The target is a PaaI family thioesterase from Streptomyces, and the binder is a nanobody of 120 residues. The site is a face of β-strands and adjoining loops, where exposed hydrophobic side chains lie among charged ones.

Target sequence: MLPTQRHPLDDLLGIRYEEVSAGRVLASLLLSPRIHGATGTVHGGVLAALTESAASAGGTLNTGEGEAAVCADTQIHHVRPAVSGTLHVCAVPVHRGFTQQLWSAEVFDDRNRLVSCATVQLLHVARDRAAAPAH

Starting binder: EVQLVESGGGVVQPGGSLRLSCAASGFTSGFRSIYWYRQAAGIERELIAAILLAVQLIYVDSVKGRFTISRDNSENTMYLQMNSLRAEDTGLYYCATPGVTKDTRLAFYWGQGTLVTVSS

Modelled complex:
Amino acid sequence: MLPTQRHPLDDLLGIRYEEVSAGRVLASLLLSPRIHGATGTVHGGVLAALTESAASAGGTLNTGEGEAAVCADTQIHHVRPAVSGTLHVCAVPVHRGFTQQLWSAEVFDDRNRLVSCATVQLLHVARDRAAAPAH
Amino acid sequence: EVQLVESGGGVVQPGGSLRLSCAASGFTSGFRSIYWYRQAAGIERELIAAILLAVQLIYVDSVKGRFTISRDNSENTMYLQMNSLRAEDTGLYYCATPGVTKDTRLAFYWGQGTLVTVSS
């Protein structure tokens, strides 16, 4: 099942979803120079966004009606640079609680090598309150 | 080509123990995350335990304290030690790992499964 509401950053970065379910998310990202960092490889923040988007998409499918799962914390390790081709993320839930979830996300390149791995903590919020609070 | 082979299933009485093995081959790098899934009759496969990048062990609540996952680095083999088995642990046990296939698509590689039956 594909998400019914696209995150604008997903569209800007070119994140594509191949599978979105409560128990697994598979997504991909075609690399291009516009998302490279200073070293000419994919920017680490793009990898963080990819893993957070995948986890949030699946995590929202584990919330109650009128709720969404939003990222509260991400720990990510970048273990291999990537320049071109496609990155593939597999995100799975580790813990699905009443008010929060923990997801694992792993990113692979086209040669089946690990590029990054992450854990993503999600919090359940009401949809009308998913936006950042005003100050 | 990535291949996973499970073994160690069998018939055991409630309260008994079994040790499952998952032998992995065909990877170009040493470390892969390996997941254990369980499928009871009429139910979709469910994740029950995983070892992620050697140091992160994950268990679902229904198996915490009873199941222990470990890895033999020299043989690229993962183990699932199952203690205090209950009737509801009956099912097909699969090991799995995500990976990019030859047609450049991400998929899970699965073993053929090993059957665990807990009955008196």
């Amino acid at each position: 099942m594909l998400p019914t509401q696209r995150h604008p950053l997903d569209d800007l970065l070119g994140i594509r979803y191949e599978e979105v379910s409560a128990g697994r998310v598979l997504a991909s990202l075609l690399l291009s120079p516009r998302i490279h960092g200073a070293t000419g490889t994919v920017h680490g923040g793009v990898l963080a966004a990819l893993t957070e988007s995948a986890a949030s998409a699946g995590g929202t499918l584990n919330t109650g009606e009128g709720e969404a799962a939003v990222c509260a914390d991400t720990q990510i390790h970048h273990v291999r640079p990537a320049v071109s081709g496609t990155l593939h993320v597999c995100a799975v839930p580790v813990h699905r609680g009443f008010t929060q979830q923990l997801w694992s996300a792993e990113v692979f390149d086209d040669r089946n090598r690990l590029v990054s791995c992450a854990t993503v903590q999600l919090l359940h919020v009401a949809r009308d309150r998913a936006a950042a609070p005003a100050h | 080509e990535v291949q996973l082979v499970e073994s160690g299933g069998g018939v055991v009485q409630p309260g008994g123990s079994l040790r499952l093995s998952c032998a992995a081959s065909g990877f170009t790098s040493g470390f892969r995350s390996i997941y254990w899934y369980r499928q009871a009759a009429g139910i979709e496969r469910e994740l029950i335990a995983a070892i992620l990048l050697a140091v992160q062990l994950i268990y679902v609540d229904s198996v915490k304290g009873r199941f222990t996952i470990s890895r033999d680095n020299s043989e690229n083999t993962m183990y699932l030690q199952m203690n205090s088995l209950r009737a509801e642990d009956t099912g097909l046990y699969y090991c799995a790992t995500p990976g990019v296939t030859k047609d450049t698509r991400l998929a899970f590689y699965w073993g053929q499964g090993t059957l665990v039956t807990v009955s008196s």

Numbering runs sequentially along each chain, without an antibody scheme. Replacements are always in the binder, and the residues they contact are the target's. All structures and binding changes are computed, not measured.

## Trial 1: positions 53 and 106

The replacements are leucine 53 to tryptophan and leucine 106 to serine. In CDR2, Leu53 rests against target Leu114 and Cys117; in CDR3, Leu106 covers Leu26, His88, Val89 and Cys90. We'd expect weaker binding than the starting design's. No reliable placement emerges, but serine plausibly leaves a hydrophobic patch uncovered.

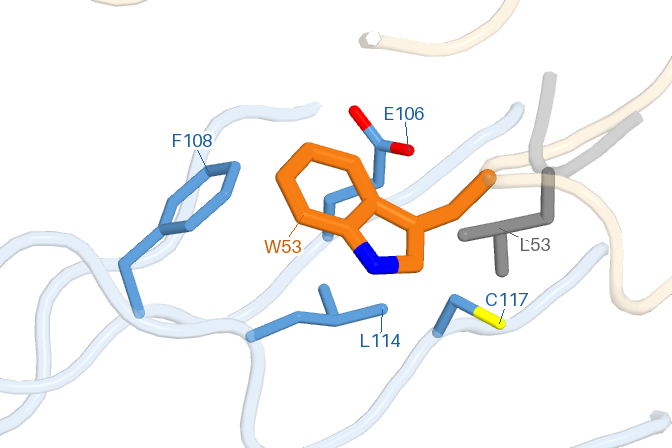
Leucine 53 to tryptophan near target Leu114 and Cys117, with the old side chain gray, the new orange and target residues blue. Only one of the repeated predictions is pictured each time, with dashes for its possible hydrogen bonds; the description keeps to bonds found in a majority of the models.

## Trial 2: positions 35, 52 and 106

This trial examines tyrosine 35 to proline, leucine 52 to valine and leucine 106 to glycine. Tyr35 in CDR1 meets target Val92, Leu52 grazes Ser104 and Glu106, and Leu106 covers the Leu26 patch. Predicted binding is greatly diminished. The pose is uncertain; proline may disturb the binder's strand while glycine removes packing.

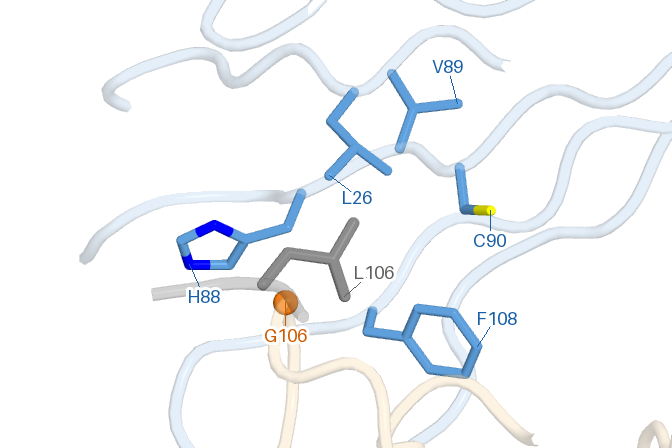
Leucine 106 to glycine, overlaid on the earlier pose, near target Leu26 and His88.

## Trial 3: positions 32 and 108

Next come arginine 32 to serine and phenylalanine 108 to tryptophan. Arg32 lies against target Phe108 and hydrogen-bonds to the Asn112 backbone; the binder's own Phe108 contacts Arg24 and Cys90. Carrying both, the binder is severely impaired in modelled binding. Its placement is unresolved, though serine is probably too short to keep arginine's contacts.

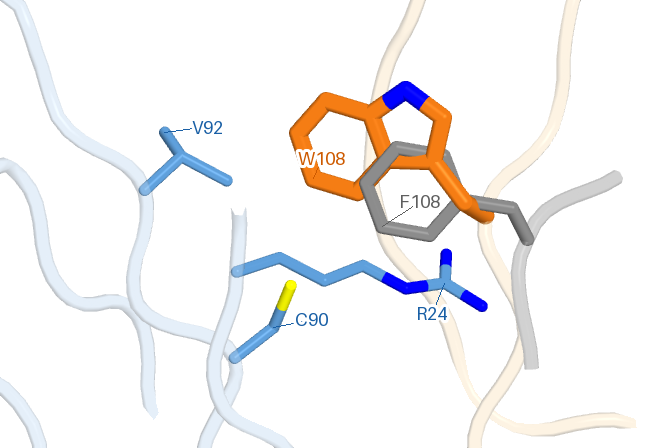
Phenylalanine 108 to tryptophan near target Arg24 and Cys90.

## Trial 4: positions 33, 53 and 99

This variant combines serine 33 to glutamate, leucine 53 to isoleucine and glycine 99 to arginine. Ser33 hydrogen-bonds to target Glu106, Leu53 meets Leu114 and Cys117, and Gly99 brushes Asn112. Against the start, it loses heavily on predicted affinity. Without a dependable pose, repulsion between the glutamates is only a possibility.

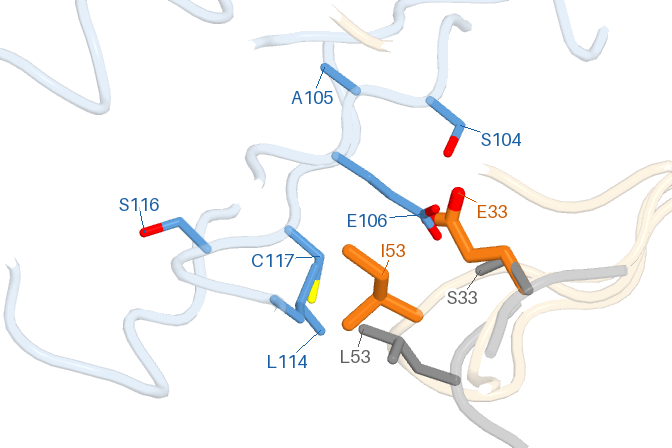
Leucine 53 to isoleucine and serine 33 to glutamate, overlaid on the earlier pose, near target Glu106 and Cys117.

## Trial 5: positions 33, 56 and 100

The replacements are serine 33 to asparagine, glutamine 56 to leucine and valine 100 to glutamate. Ser33 bonds to target Glu106, Gln56 has no consistent partner, and Val100 contacts His88, Asp110 and, through its backbone, Asn112. Computed affinity stands far below the start's. New contacts are unclear, but glutamate near Asp110 may be unfavorable.

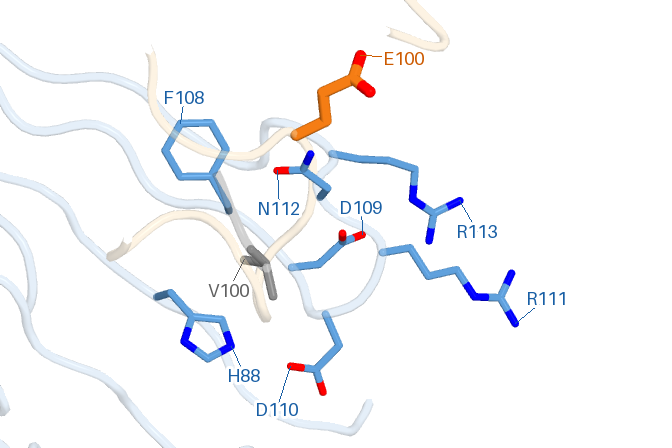
Valine 100 to glutamate, overlaid on the earlier pose, near target His88 and Asp110.

## Trial 6: positions 58, 98 and 104

This trial changes isoleucine 58 to phenylalanine, proline 98 to phenylalanine and threonine 104 to glycine. Ile58 touches target Val94, Pro98 sits against Cys90 and Phe108, and Thr104 skims His88 and Asp110. We'd expect much weaker binding than the start's. No pose is trustworthy; the added rings may crowd the interface.

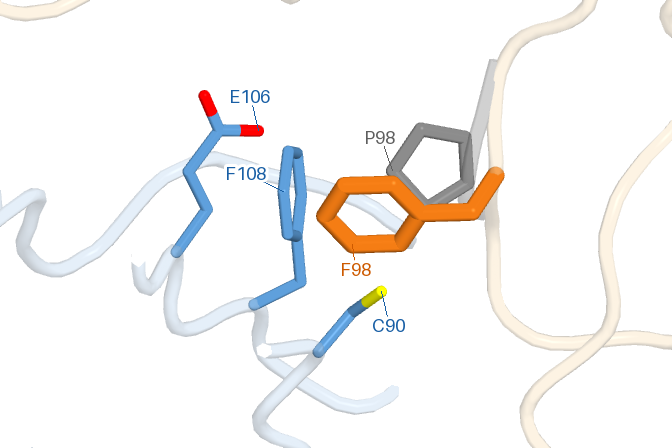
Proline 98 to phenylalanine near target Cys90, Glu106 and Phe108.

## Trial 7: positions 100 and 108

Here valine 100 to leucine joins phenylalanine 108 to tyrosine. Val100 lies beside target His88 and Asp110, and binder Phe108 beside Arg24 and Cys90. Predicted binding is sharply diminished. The geometry is uncertain, though either larger side chain might fit poorly.

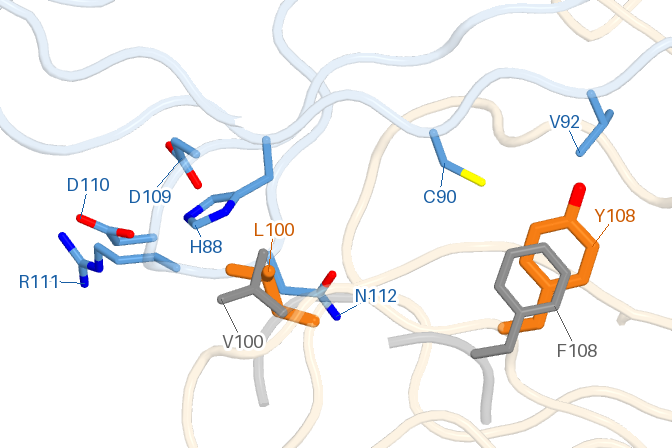
Valine 100 to leucine and phenylalanine 108 to tyrosine near target His88, Cys90 and Asp110.

## Trial 8: positions 35 and 108

Tyrosine 35 to leucine and phenylalanine 108 to valine remove rings that touch, respectively, target Val92 and the pair Arg24 and Cys90. Relative to the start, this binder is greatly impaired in modelled binding. It cannot be placed reliably; the smaller side chains may leave gaps.

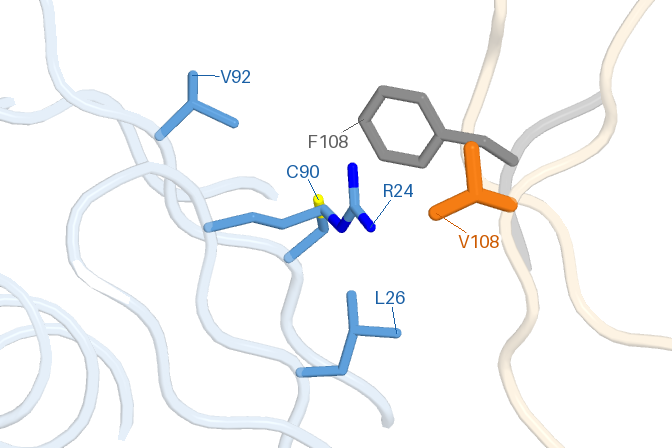
Phenylalanine 108 to valine near target Arg24 and Cys90.

## Trial 9: positions 104, 106 and 108

CDR3 receives threonine 104 to glycine, leucine 106 to proline and phenylalanine 108 to leucine. Thr104 skims target His88 and Asp110, Leu106 covers the Leu26 patch, and binder Phe108 meets Arg24 and Cys90. Against the start, the variant wins by a wide margin on predicted affinity and becomes the best design so far.

Pro106 contacts target Glu18, Leu26 and His88, Leu108 keeps its predecessor's partners, and Gly104 grazes His88. Elsewhere, binder Tyr35 gains a hydrogen bond to target Ser104, framework Leu47 reaches Val94 and Pro98 reaches Glu106, while contacts with Leu114 and Asp110 lapse. Flexible glycine and rigid proline may reshape the loop and reseat the binder, but no replacement can be credited alone.

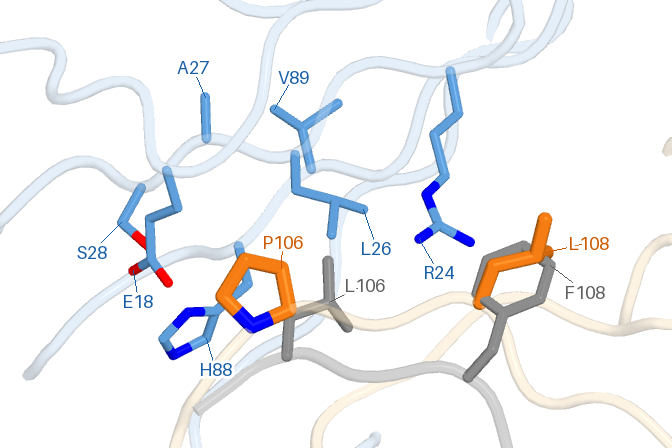
Leucine 106 to proline and phenylalanine 108 to leucine near target Glu18, Arg24 and Leu26.

## Trial 10: positions 52 and 104

The replacements are leucine 52 to tryptophan and glycine 104 to asparagine. Leu52 now rests on target Ser104, and Gly104 grazes His88. Computed affinity stands above that of the best design so far, and both are carried forward.

Trp52 spans target His77, Cys117, Ala118 and Thr119 and hydrogen-bonds to Ser104. Asn104 hydrogen-bonds to His88 and Asp110. The broader packing, the polar contacts or both could account for the gain.

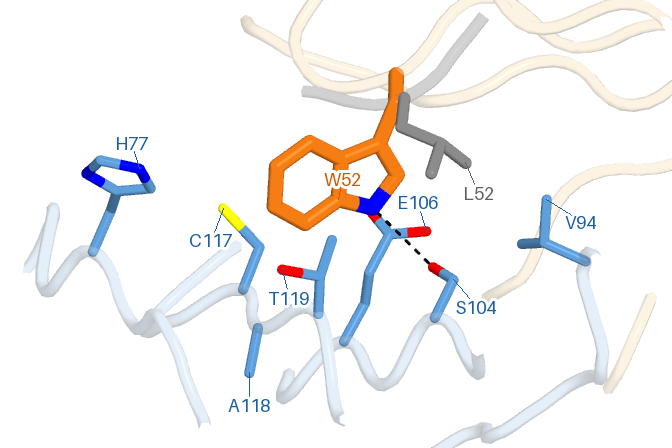
Leucine 52 to tryptophan near target His77, Ser104 and Cys117.

## Trial 11: positions 52, 53 and 104

This trial changes tryptophan 52 to leucine, leucine 53 to glycine and asparagine 104 to glycine. Trp52 and Asn104 hold the contacts just described, and Leu53 touches target His77 and Cys117. We'd expect stronger binding than trial 10's, making this the best design so far.

Leu52 now meets target Val94, both glycines make only faint contact, and the binder's Ser33 backbone gains a hydrogen bond to Glu106. This design differs from trial 9's only by Gly53, isolating that replacement's benefit. Removing the side chain may let neighboring residues settle against the target.

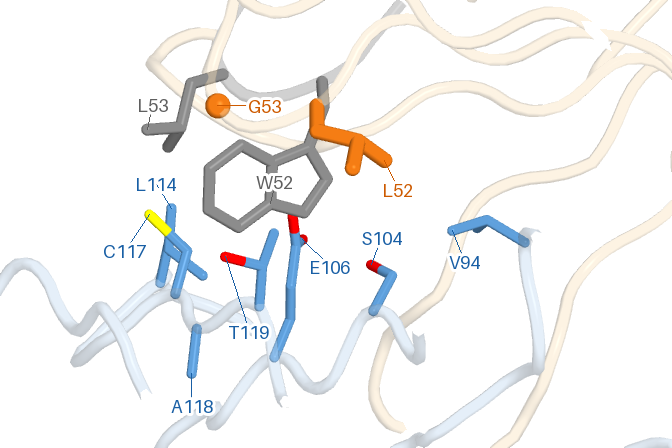
Tryptophan 52 to leucine and leucine 53 to glycine near target Val94, Glu106 and Cys117.

## Trial 12: positions 31, 32 and 99

Here phenylalanine 31 to arginine, arginine 32 to threonine and glycine 99 to phenylalanine are examined. Phe31 touches target Val79, while Arg32 engages target Phe108 and Asn112, which Gly99 only brushes. Predicted binding is greatly diminished. The binder shifts and none of the new residues finds a steady partner, suggesting lost CDR1 anchoring.

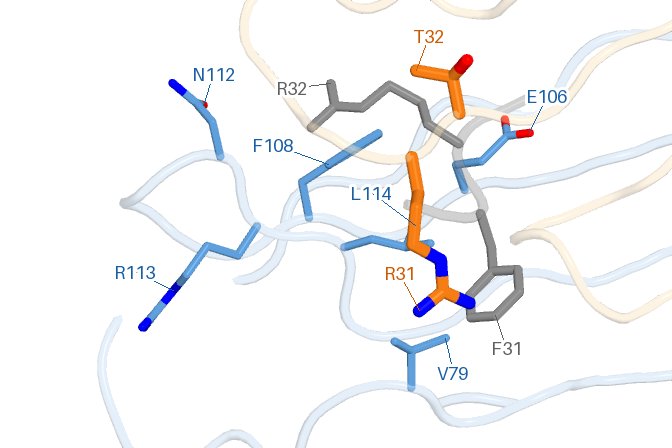
Arginine 32 to threonine and phenylalanine 31 to arginine near target Val79, Phe108 and Asn112.

## Trial 13: positions 53 and 98

Glycine 53 to proline accompanies proline 98 to phenylalanine. Gly53 skims target Glu106 and Cys117; Pro98 sits against target Cys90, Glu106 and Phe108. Compared with the best design so far, the binder is severely impaired in modelled binding. Pro53 meets Cys117 and Phe98 adds Ala91 and Val92, but binder Leu108 loses Cys90. The added contacts do not explain the drop; crowding might.

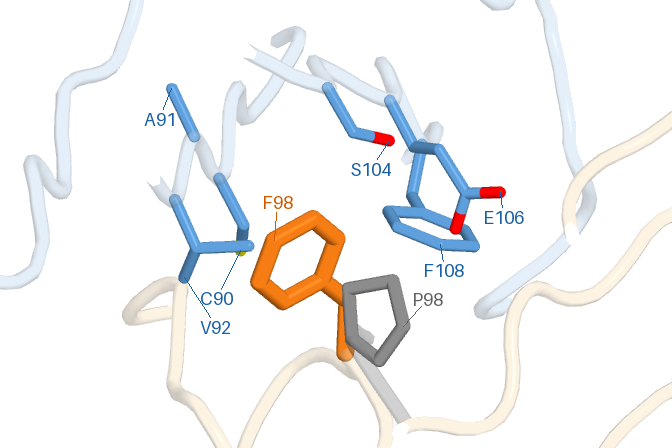
Proline 98 to phenylalanine near target Cys90, Ala91 and Val92.

## Trial 14: positions 32, 104 and 106

The replacements are arginine 32 to threonine, glycine 104 to leucine and proline 106 to methionine. Arg32 holds target Phe108 and Asn112, Gly104 grazes His88, and Pro106 contacts Glu18, Leu26 and His88. Against the best design so far, the variant loses on predicted affinity. Leu104 reaches Asp110 and Met106 packs broadly, but the pose shifts and Thr32 lacks a stable contact, losses that may outweigh the new packing.

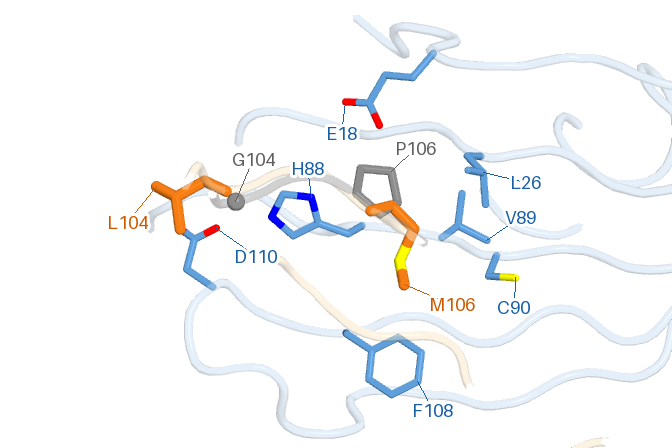
Proline 106 to methionine and glycine 104 to leucine near target Leu26, His88 and Asp110.

## Trial 15: positions 35 and 108

Tyrosine 35 to glutamine is paired with leucine 108 to valine. Tyr35 touches target Val92 and hydrogen-bonds to Ser104; Leu108 meets Arg24 and Cys90. Computed affinity stands far below that of the best design so far. No convincing pose results; as in trial 8, the smaller residues may underfill the interface.

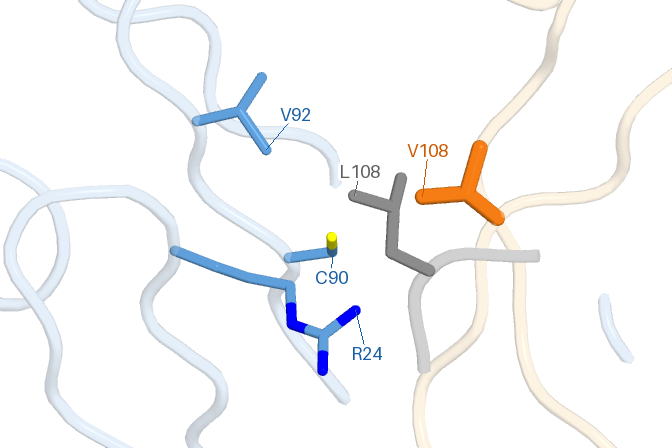
Leucine 108 to valine near target Arg24, Cys90 and Val92.

## Trial 16: positions 35, 105 and 106

This variant combines tyrosine 35 to arginine, arginine 105 to glycine and proline 106 to threonine. Tyr35 engages target Val92 and Ser104, Arg105 forms a salt bridge with Glu18, and Pro106 touches Glu18, Leu26 and His88. We'd expect weaker binding than with the best design so far. Arg35 pairs with Glu106 and Thr106 hydrogen-bonds to His88, apparently too little to offset losing the tyrosine's contacts and the Glu18 bridge.

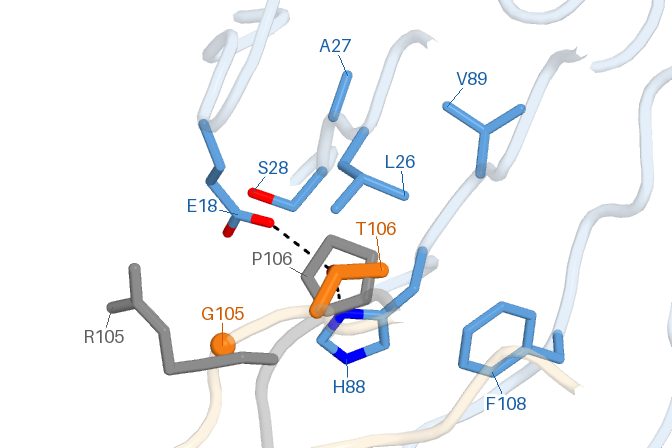
Proline 106 to threonine and arginine 105 to glycine near target Glu18, Leu26 and His88.

## What the target wants

The best design overall is trial 11's, which differs from the start by Gly53, Gly104, Pro106 and Leu108.

Final binder: EVQLVESGGGVVQPGGSLRLSCAASGFTSGFRSIYWYRQAAGIERELIAAILGAVQLIYVDSVKGRFTISRDNSENTMYLQMNSLRAEDTGLYYCATPGVTKDGRPALYWGQGTLVTVSS

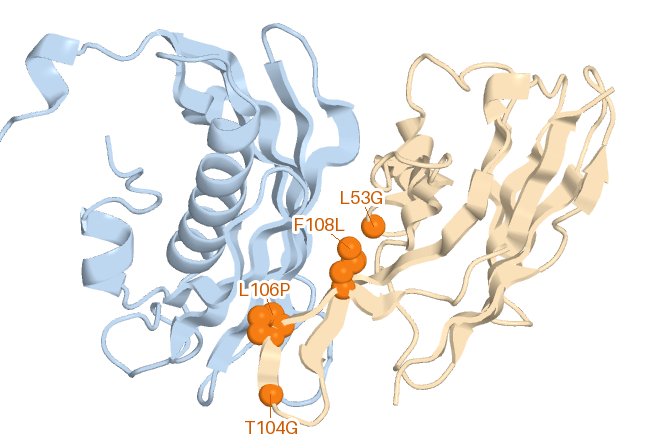
The final complex, with the target pale blue, the binder pale orange and side chains that differ from the start as orange spheres.

In CDR1, the predictions favor aromatic Phe31 on target Val79, long Arg32 reaching target Phe108 and Asn112, small polar Ser33 bonding to Glu106, and Tyr35 offering its ring to Val92 and a hydrogen bond to Ser104. They favor aliphatic residues at binder positions 47, 52 and 58 around target Val94, with glycine at 53.

In CDR3, they favor compact nonpolar side chains: Pro98 on target Cys90 and Phe108, Val100 on His88, Pro106 on Leu26, and Leu108 on Arg24 and Cys90. Binder Arg105 supplies a positive charge for target Glu18.

The predictions argue against shortening Arg32, replacing Tyr35, placing acids at 33 or 100, or using phenylalanine at 98 or valine, tyrosine or tryptophan at 108. These binder changes always come with others, so their individual costs remain inferences.